# Shaping a minibinder for a dihydroneopterin aldolase/epimerase domain

The target is a dihydroneopterin aldolase/epimerase domain-containing protein from Candidatus Acetothermia bacterium. The sequence shown may be a single domain of it.

The site spans several strands, neighbouring loops and a short stretch of helix. It combines prolines and aliphatic side chains with charged and polar groups. The binder, a 94-residue miniprotein, faces it with helices 3 and 4 and the loop between them.

Target sequence: MTRLVRLGASGVQVKGYVGVREEERRVLRPLLVDLELQVEYDGSGELAGTVDLEAVLGVVEAKLRKGFRLLEDLAAEIAAGVLGLSPRVTWVRARVRKPLPPVAAHLEAEWAEVIQTRDGEGFLGVGGEPPT

Starting binder: MSEKISEKLDEALKEAAEKFGLSEEQYEKYKGSLEYAKEKGITEKEADYIVKLFKGWVEMVMRNAEMRGFIGVNTPEEFAEFLILEAKLLVEAQ

The two are predicted to dock like this:
């Protein structure tokens, strides 16, 4: 029995090169990634019938191997990579949090989030809420 | 001058450990980061910002269970370089 399921990983601890300044892209900084996926699960009880979260995390690690100027682009790359991992992935929300305890701003993290959907043609773009 | 910077960083670690009850593992990792920072020729202004950034980081991590142990994916040296860069950017913004 095929069903739409929601899978996710929250607070994935990673490190990467991110910043508009070149020197920021030479320092590995702490980052957090939050992922949510909609997957067409075939009900088989087998990994082949769904999407393996370890493979999803492998995409995140692969995207972090290069530097990014903006969190928006890193989040978009992650979302696109996860969406492209399997045709079973129909919707992705990827958030990258930059934990930054700035003394002047009193905030815990800056973040960017990208939502990408599959429109039935393998299209990768900015999406809204998960399809039902 | 470097002794004064060293004292500031040592005191920051002591205060954070006392306030939040750092585990032995957390304490040793943060200590490693701050010892590394002492060796990098930071200015007193940079050290002042590093103290503030470090205390804020520990508070944030200790308040949030999913962030607890976060330095674990960065080496102590990587975390120190991150704090130093952030401090330099804050000094520059003055």
């Amino acid at each position: 029995m095929t069903r739409l399921v929601r899978l996710g990983a929250s607070g994935v601890q990673v490190k990467g090169y991110v910043g508009v300044r070149e020197e920021e892209r030479r320092v590995l900084r702490p980052l957090l990634v939050d992922l949510e996926l909609q997957v067409e699960y075939d009900g088989s009880g087998e990994l082949a019938g769904t999407v393996d979260l370890e493979a999803v995390l492998g995409v995140v690690e692969a995207k972090l191997r290069k530097g990014f100027r903006l969190l928006e682009d890193l989040a978009a790359e992650i979302a696109a990579g996860v969406l492209g991992l399997s045709p079973r992935v129909t919707w992705v929300r990827a958030r990258v949090r930059k934990p930054l305890p700035p003394v002047a701003a009193h905030l815990e993290a800056e973040w960017a989030e990208v939502i990408q959907t599959r429109d039935g043609e393998g299209f990768l773009g900015v999406g809204g809420e998960p399809p039902t | 001058m470097s002794e004064k910077i060293s004292e500031k960083l040592d005191e920051a670690l002591k205060e954070a450990a006392e306030k939040f009850g750092l585990s032995e593992e957390q304490y040793e990792k943060y200590k490693g980061s701050l010892e590394y920072a002492k060796e990098k020729g930071i200015t007193e202004k940079e050290a002042d910002y590093i103290v503030k950034l470090f205390k804020g980081w520990v508070e944030m991590v200790m308040r949030n269970a999913e962030m607890r142990g976060f330095i674990g994916v960065n080496t102590p040296e990587e975390f120190a370089e991150f704090l130093i860069l952030e401090a330099k950017l804050l000094v520059e913004a003055q």

Structures and effects on binding are all computed, reflecting a prediction model's judgement of the interface rather than any measurement. Each candidate adds mutations to the working design, the best binder so far, and is compared with it.

## The helix faces and adjoining loop

Binder Leu53 in helix 3 rests against target Pro101, and binder Phe79 in helix 4 against target Pro30. What do L53Q and F79I do together?

Prediction: By the model, binding is about as likely as before, and the working design stays. Gln53 only grazes target Leu100 and Pro101, and Ile79 has no lasting contact. Binder Trp57 shifts from target Pro99 and Pro101 to Leu100, which binder Phe82 also reaches, so rearranged neighbours may make up for the losses.

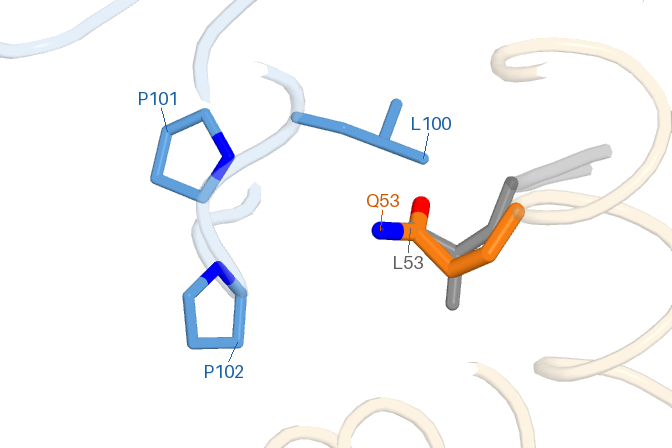
L53Q beside target Leu100, Pro101 and Pro102, with the old side chain gray, the new one orange and target residues blue. Only one of the repeated predictions is pictured each time, with dashes for its possible hydrogen bonds; the description keeps to bonds found in a majority of the models.

Binder Phe82 in helix 4 lies against target Arg29 and Pro30. What follows when F82Y adds a hydroxyl?

Prediction: The candidate is no more or less likely to bind, by the model, and is set aside. Tyr82 keeps both contacts and hydrogen-bonds to target Arg29. That bond may only repay the cost of taking the polar groups out of water.

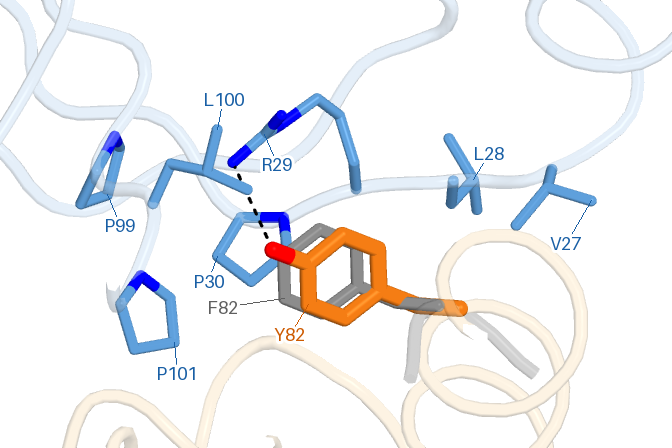
F82Y among target residues including Arg29, Pro30 and Pro101.

Farther along helix 4, binder Leu90 brushes target Val103, while binder Glu92 forms a salt bridge with target Arg21 near the like-charged Glu23. How does a candidate with L90F and E92D fare?

Prediction: The model finds little change in the likelihood of binding, so neither mutation is kept. Neither new residue holds a steady contact with the target. The salt bridge appears dispensable, perhaps because a repulsion disappears with it.

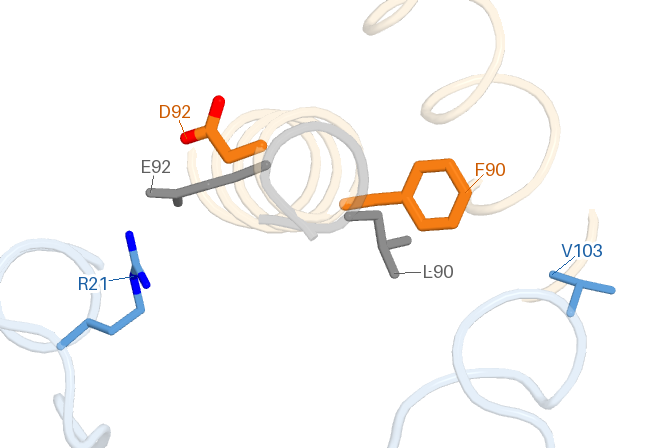
L90F and E92D with target Arg21 and Val103.

Binder Lys52 in helix 3 touches target Val103. In the loop, binder Glu66 pairs with target Arg97 but sits near the negative Asp34. What is the effect of K52L with E66N?

Prediction: Binding is about equally likely, by the model, and the working design is unchanged. Leu52 still meets target Val103, while Asn66 loses the salt bridge and makes a backbone hydrogen bond to target Gln13. Removing the charge may cancel an attraction and a repulsion together.

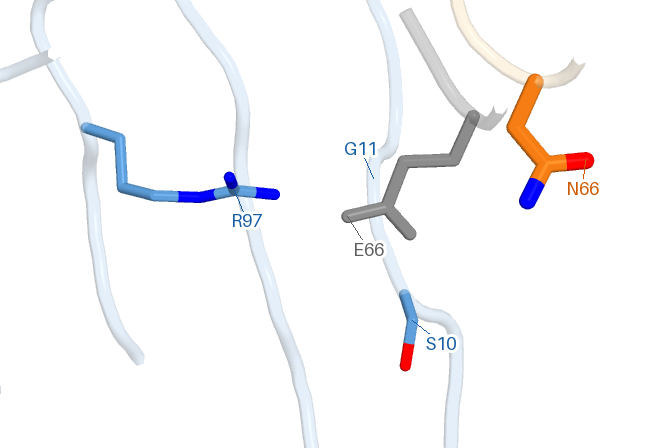
E66N near target Ser10, Gly11 and Arg97.

## The surface around target Pro30 and Pro99

Binder Met60 in helix 3 contacts target Pro99 and Glu108. From the loop, binder Phe70 covers target Gln13, Pro30, Leu31, Leu32 and Pro99. What happens with M60L and F70M?

Prediction: This candidate is more likely to bind, by the model, and becomes the working design. Leu60 touches target Glu108, while Met70 keeps the ring's partners and adds a backbone hydrogen bond to target Gln13. A slimmer side chain may let the loop settle against the strand, but either mutation could be responsible.

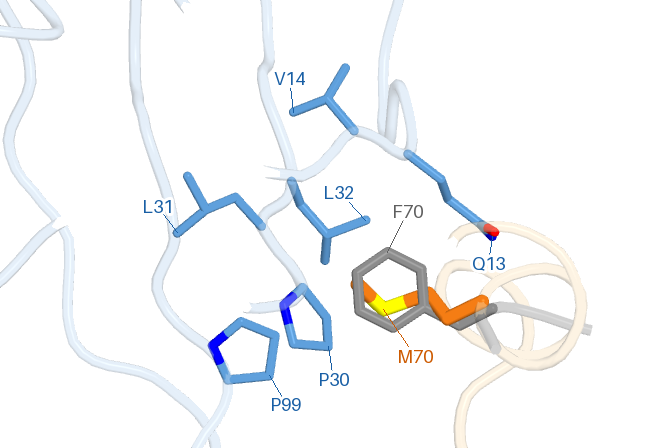
F70M against target Gln13, Pro30, Leu31, Leu32 and Pro99.

Binder Met70 now occupies that patch, from target Gln13 across to Pro99. How does M70L compare?

Prediction: By the model, the leucine version is more likely to bind, so Leu70 is carried forward with Leu60. It gives up target Leu31 but keeps the other contacts, and binder Arg68 gains a backbone hydrogen bond to target Gln13. Leucine is less flexible than methionine and smaller than phenylalanine, so it may fill this largely nonpolar patch with less freedom to lose.

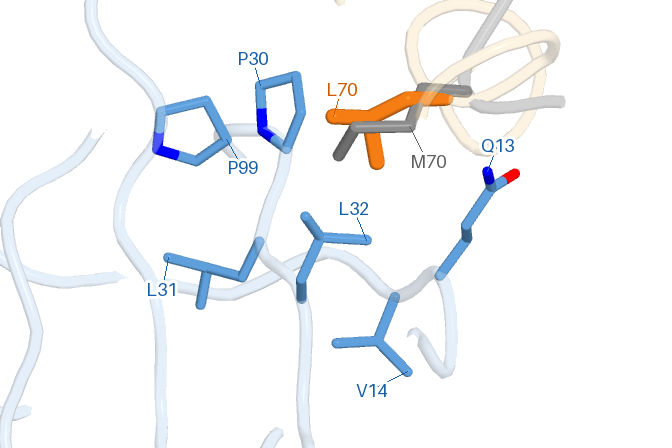
M70L with target Gln13, Pro30, Leu31, Leu32 and Pro99.

Binder Phe82 still sits on target Arg29 and Pro30. What does the larger ring of F82W do?

Prediction: The modelled likelihood of binding hardly moves, and Phe82 stays. Trp82 extends to target Pro101, but binder Glu66, Arg68 and Leu70 lose their backbone hydrogen bonds to target Gln13. The extra ring surface brings no evident net benefit.

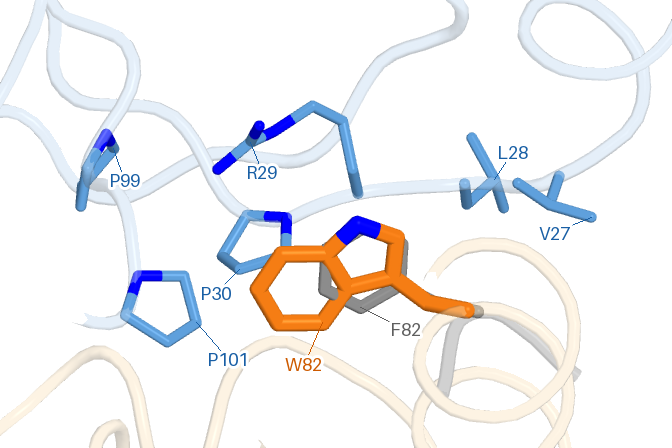
F82W beside target Arg29, Pro30, Pro99 and Pro101.

## The region around target Gln13 and Lys15

Binder Glu66 bonds to target Gln13 through the backbone and pairs with Arg97. Later in the loop, binder Asn74 leans on target Lys15 and hydrogen-bonds to the backbone of Leu28. What comes of E66L with N74E?

Prediction: The candidate is far less likely to bind, by the model, and is dropped. Leu66 keeps the backbone bond but not the salt bridge, while Glu74 loses target Leu28 and only skims Lys15. Since the earlier E66N candidate tolerates losing that bridge, N74E is the likelier cause, though it is not tested alone.

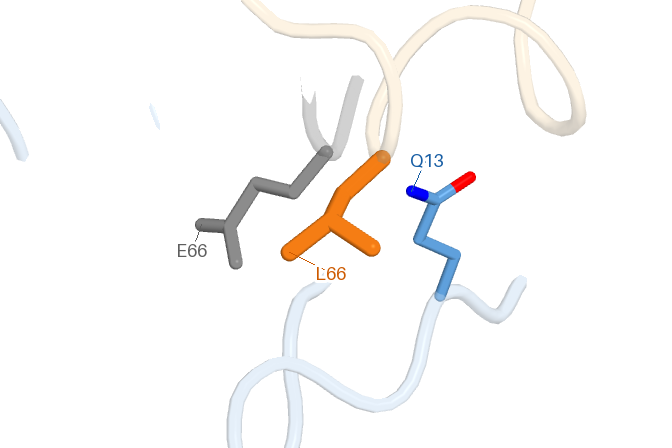
E66L near target Gln13, with the old binder laid onto the new pose.

Binder Lys29 in helix 2 has no stable target contact. In the loop, binder Val73 nestles against target Gln13 and Val14 and makes a backbone hydrogen bond to Lys15. What do K29Y and V73I change?

Prediction: Binding remains about as likely, by the model, and neither is adopted. Tyr29 also lacks a steady partner, while Ile73 reproduces valine's contacts, as might be expected of a similar branched, nonpolar residue.

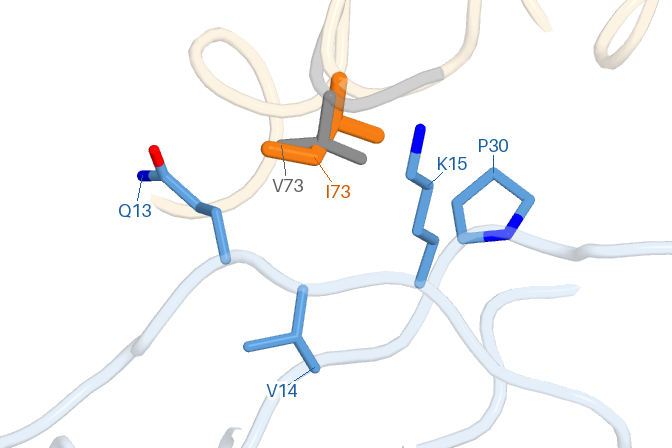
V73I with target Gln13, Val14, Lys15 and Pro30.

Binder Gly69 in the loop lightly meets target Gln13. Binder Glu78 in helix 4 lies against target Lys15 and Leu28, forming a salt bridge with the lysine. How do G69L and E78T fare?

Prediction: By the model, this pair is much less likely to bind, and the working design stands. Leu69 gains contact with target Gln13, but Thr78 loses Lys15 and scarcely reaches Leu28. Binder Asn74 also loses its hold on target Lys15 and Leu28. Threonine may be too short, or replacing the flexible glycine may strain the loop.

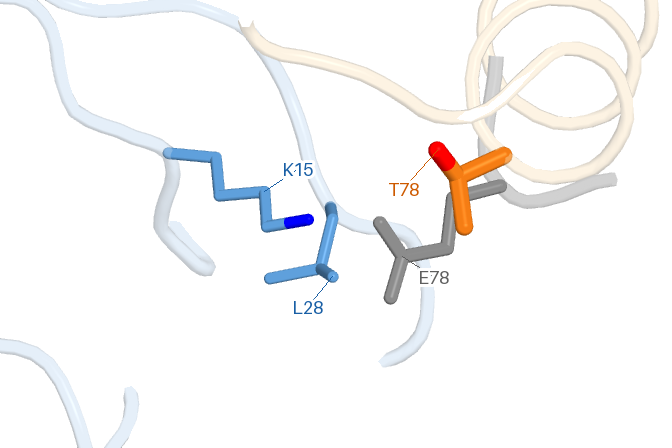
E78T beside target Lys15 and Leu28.

Binder Val73 sets its side chain against target Gln13 and Val14, next to the positive Lys15. What does V73D do?

Prediction: The aspartate candidate is less likely to bind, by the model, so Val73 remains. The backbone bond to target Lys15 survives, but the packing is gone. Binder Asn74 also trades its usual contacts for a hydrogen bond to that lysine. Given isoleucine's tolerance, position 73 seems to need nonpolar surface more than a complementary charge.

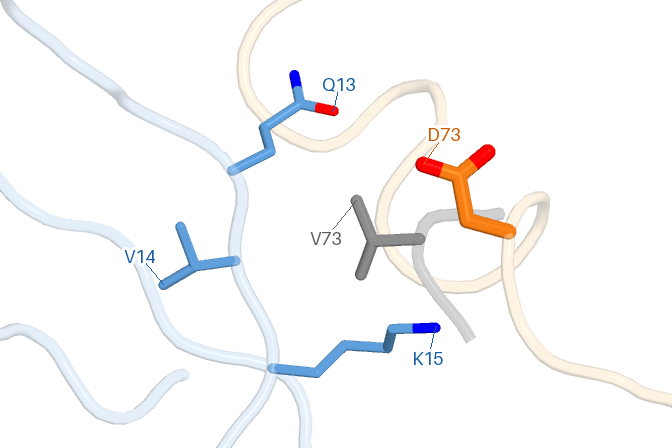
V73D alongside target Gln13, Val14 and Lys15.

Binder Glu78 pairs with target Lys15 and touches Leu28. What if E78Q removes its charge?

Prediction: The model rates binding about equally likely, and Glu78 is retained. Gln78 hydrogen-bonds to target Lys15 and still meets Leu28. Reach and a polar tip may therefore matter more than charge, which would also fit the threonine result.

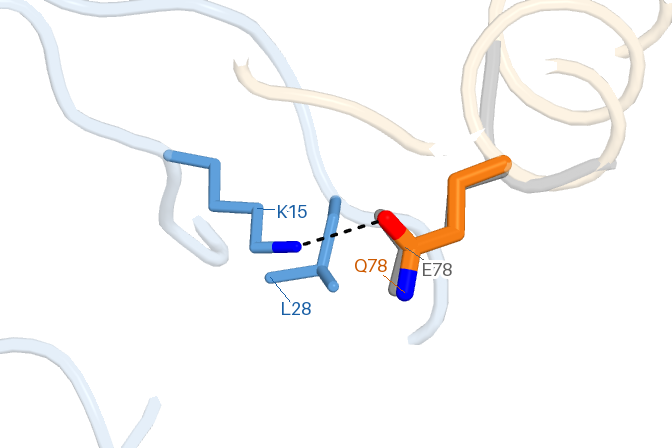
E78Q with target Lys15 and Leu28.

## Helices 3 and 4 along the target loops

In the working design, binder Leu53 contacts target Val103. How does L53T compare?

Prediction: It is about as likely to bind, by the model, and is not carried forward. Thr53 touches target Pro101 instead. Together with the earlier glutamine candidate, this suggests a permissive position.

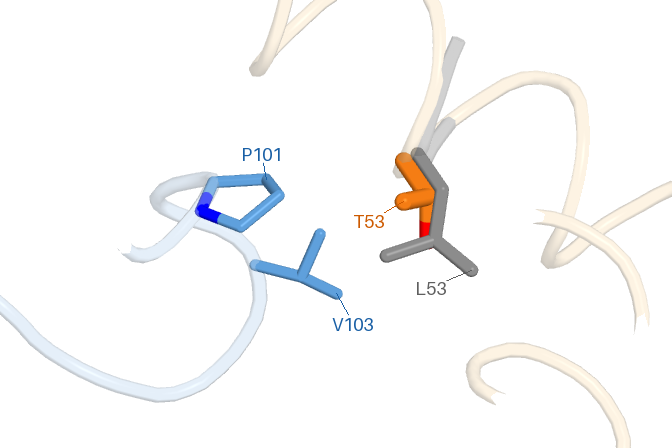
L53T near target Pro101 and Val103.

Binder Glu81 in helix 4 makes only glancing contact with target Val27. What follows from the charge reversal E81K?

Prediction: The computed chance of binding is essentially unchanged, as is the working design. Lys81 meets target Val27 just as lightly, and neither charge appears to have a partner on the target.

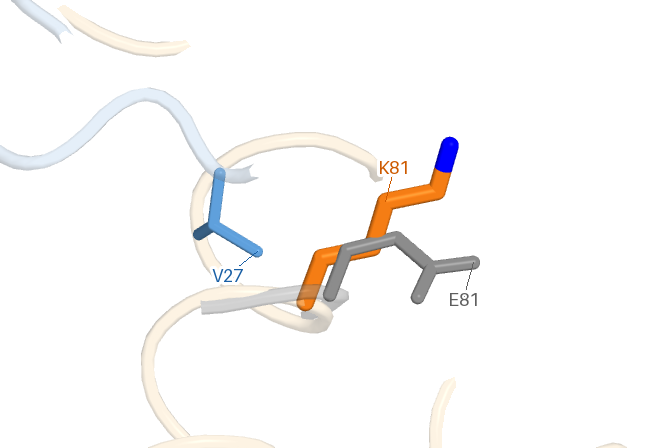
E81K beside target Val27.

Binder Phe82 covers target Arg29 and Pro30, and binder Glu92 pairs with target Arg21. What results from F82I with E92A?

Prediction: By the model, the candidate is less likely to bind, and it is discarded. Ile82 touches target Val27 and Arg29 but leaves Pro30, and Ala92 has no regular contact. A new salt bridge from binder Glu86 to target Arg29 does not make up the difference. Because the E92D candidate tolerates losing its bridge, the missing ring is the stronger suspect, though the mutations are not separated.

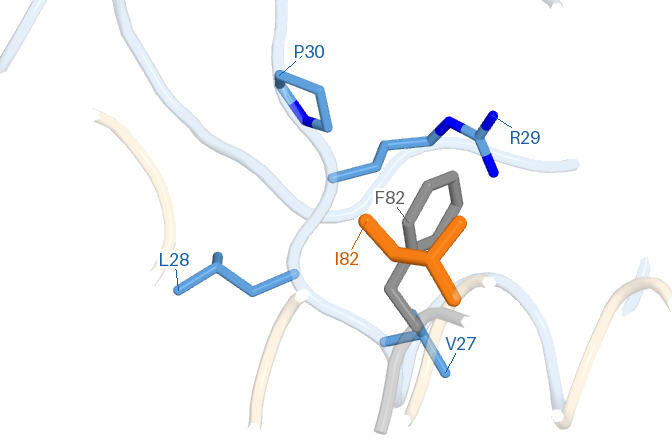
F82I among target Val27, Leu28, Arg29 and Pro30.

In helix 3, binder Lys52 now just grazes target Val103, while binder Trp57 spans target Pro30, Pro99 and Pro101. What do K52F and W57V do?

Prediction: Binding becomes far less likely, by the model, and both mutations are rejected. Phe52 finds no lasting partner, and Val57 touches target Leu100 instead of the prolines. Aromatic faces stack well against proline rings, so losing tryptophan probably dominates, although K52F may contribute.

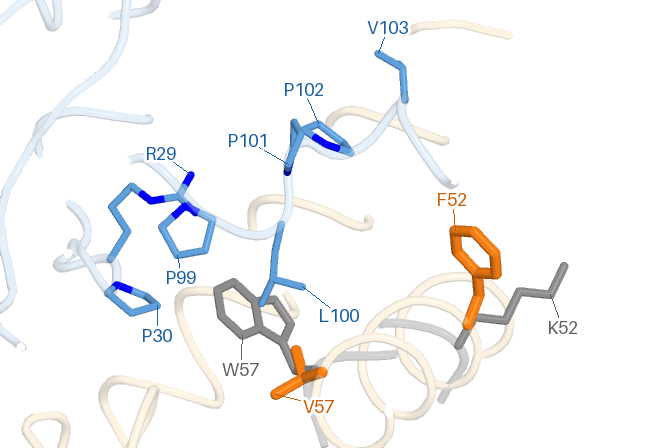
W57V and K52F with target residues including Pro30, Pro99, Leu100, Pro101 and Val103.

With binder Leu60 and Leu70 in place, Phe82 still meets target Arg29 and Pro30. How does F82Y fare in this setting?

Prediction: The candidate is neither more nor less likely to bind, by the model, and Phe82 is kept. Tyr82 touches the same residues, this time without the hydrogen bond, suggesting that the ring supplies the useful contact.

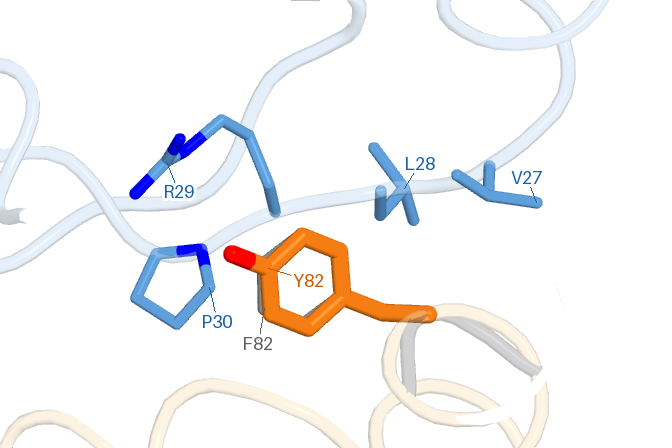
F82Y beside target Val27, Leu28, Arg29 and Pro30.

## The whole interface

The best design overall differs from the start by M60L and F70L. By the model, it is more likely to bind than the starting binder, and its interface is predicted with confidence.

Final binder: MSEKISEKLDEALKEAAEKFGLSEEQYEKYKGSLEYAKEKGITEKEADYIVKLFKGWVELVMRNAEMRGLIGVNTPEEFAEFLILEAKLLVEAQ

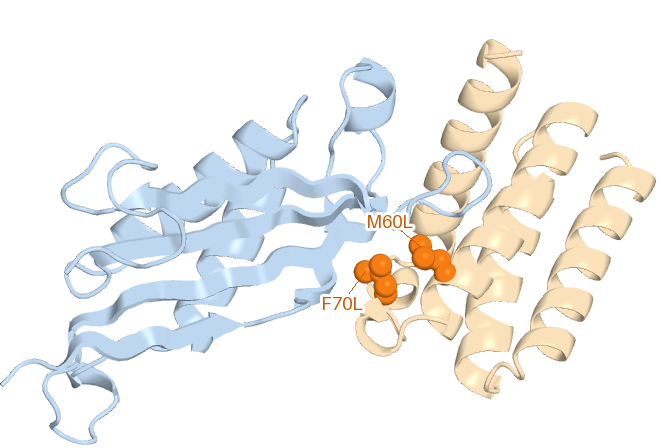
The final complex, with the target pale blue, the binder pale orange and side chains that differ from the start as orange spheres.

The predictions favor nonpolar cover for the target's prolines. At binder position 70, which meets target Pro30, Leu32 and Pro99, leucine is preferred to methionine. Binder Trp57 appears to anchor the proline cluster, and position 82 seems to want an aromatic ring over target Arg29 and Pro30, with phenylalanine, tyrosine and tryptophan faring alike. Binder Leu60 is compatible, but its own contribution is unknown.

Along target Gln13 to Lys15 and at Leu28, they favor valine or isoleucine at binder position 73, asparagine at 74, and glutamate or glutamine at 78. Every candidate that loses the hydrogen bond from binder Asn74 to the backbone of target Leu28 is predicted to be less likely to bind. Backbone bonds to target Gln13, in contrast, can disappear with little effect.

The mutations tried at binder positions 53, 79, 81 and 90 make little predicted difference. The predictions argue against aspartate at 73 and, with the uncertainty of paired mutations, against shrinking Trp57, removing the ring at 82, replacing Asn74 with glutamate, or combining a bulky residue at 69 with a short one at 78.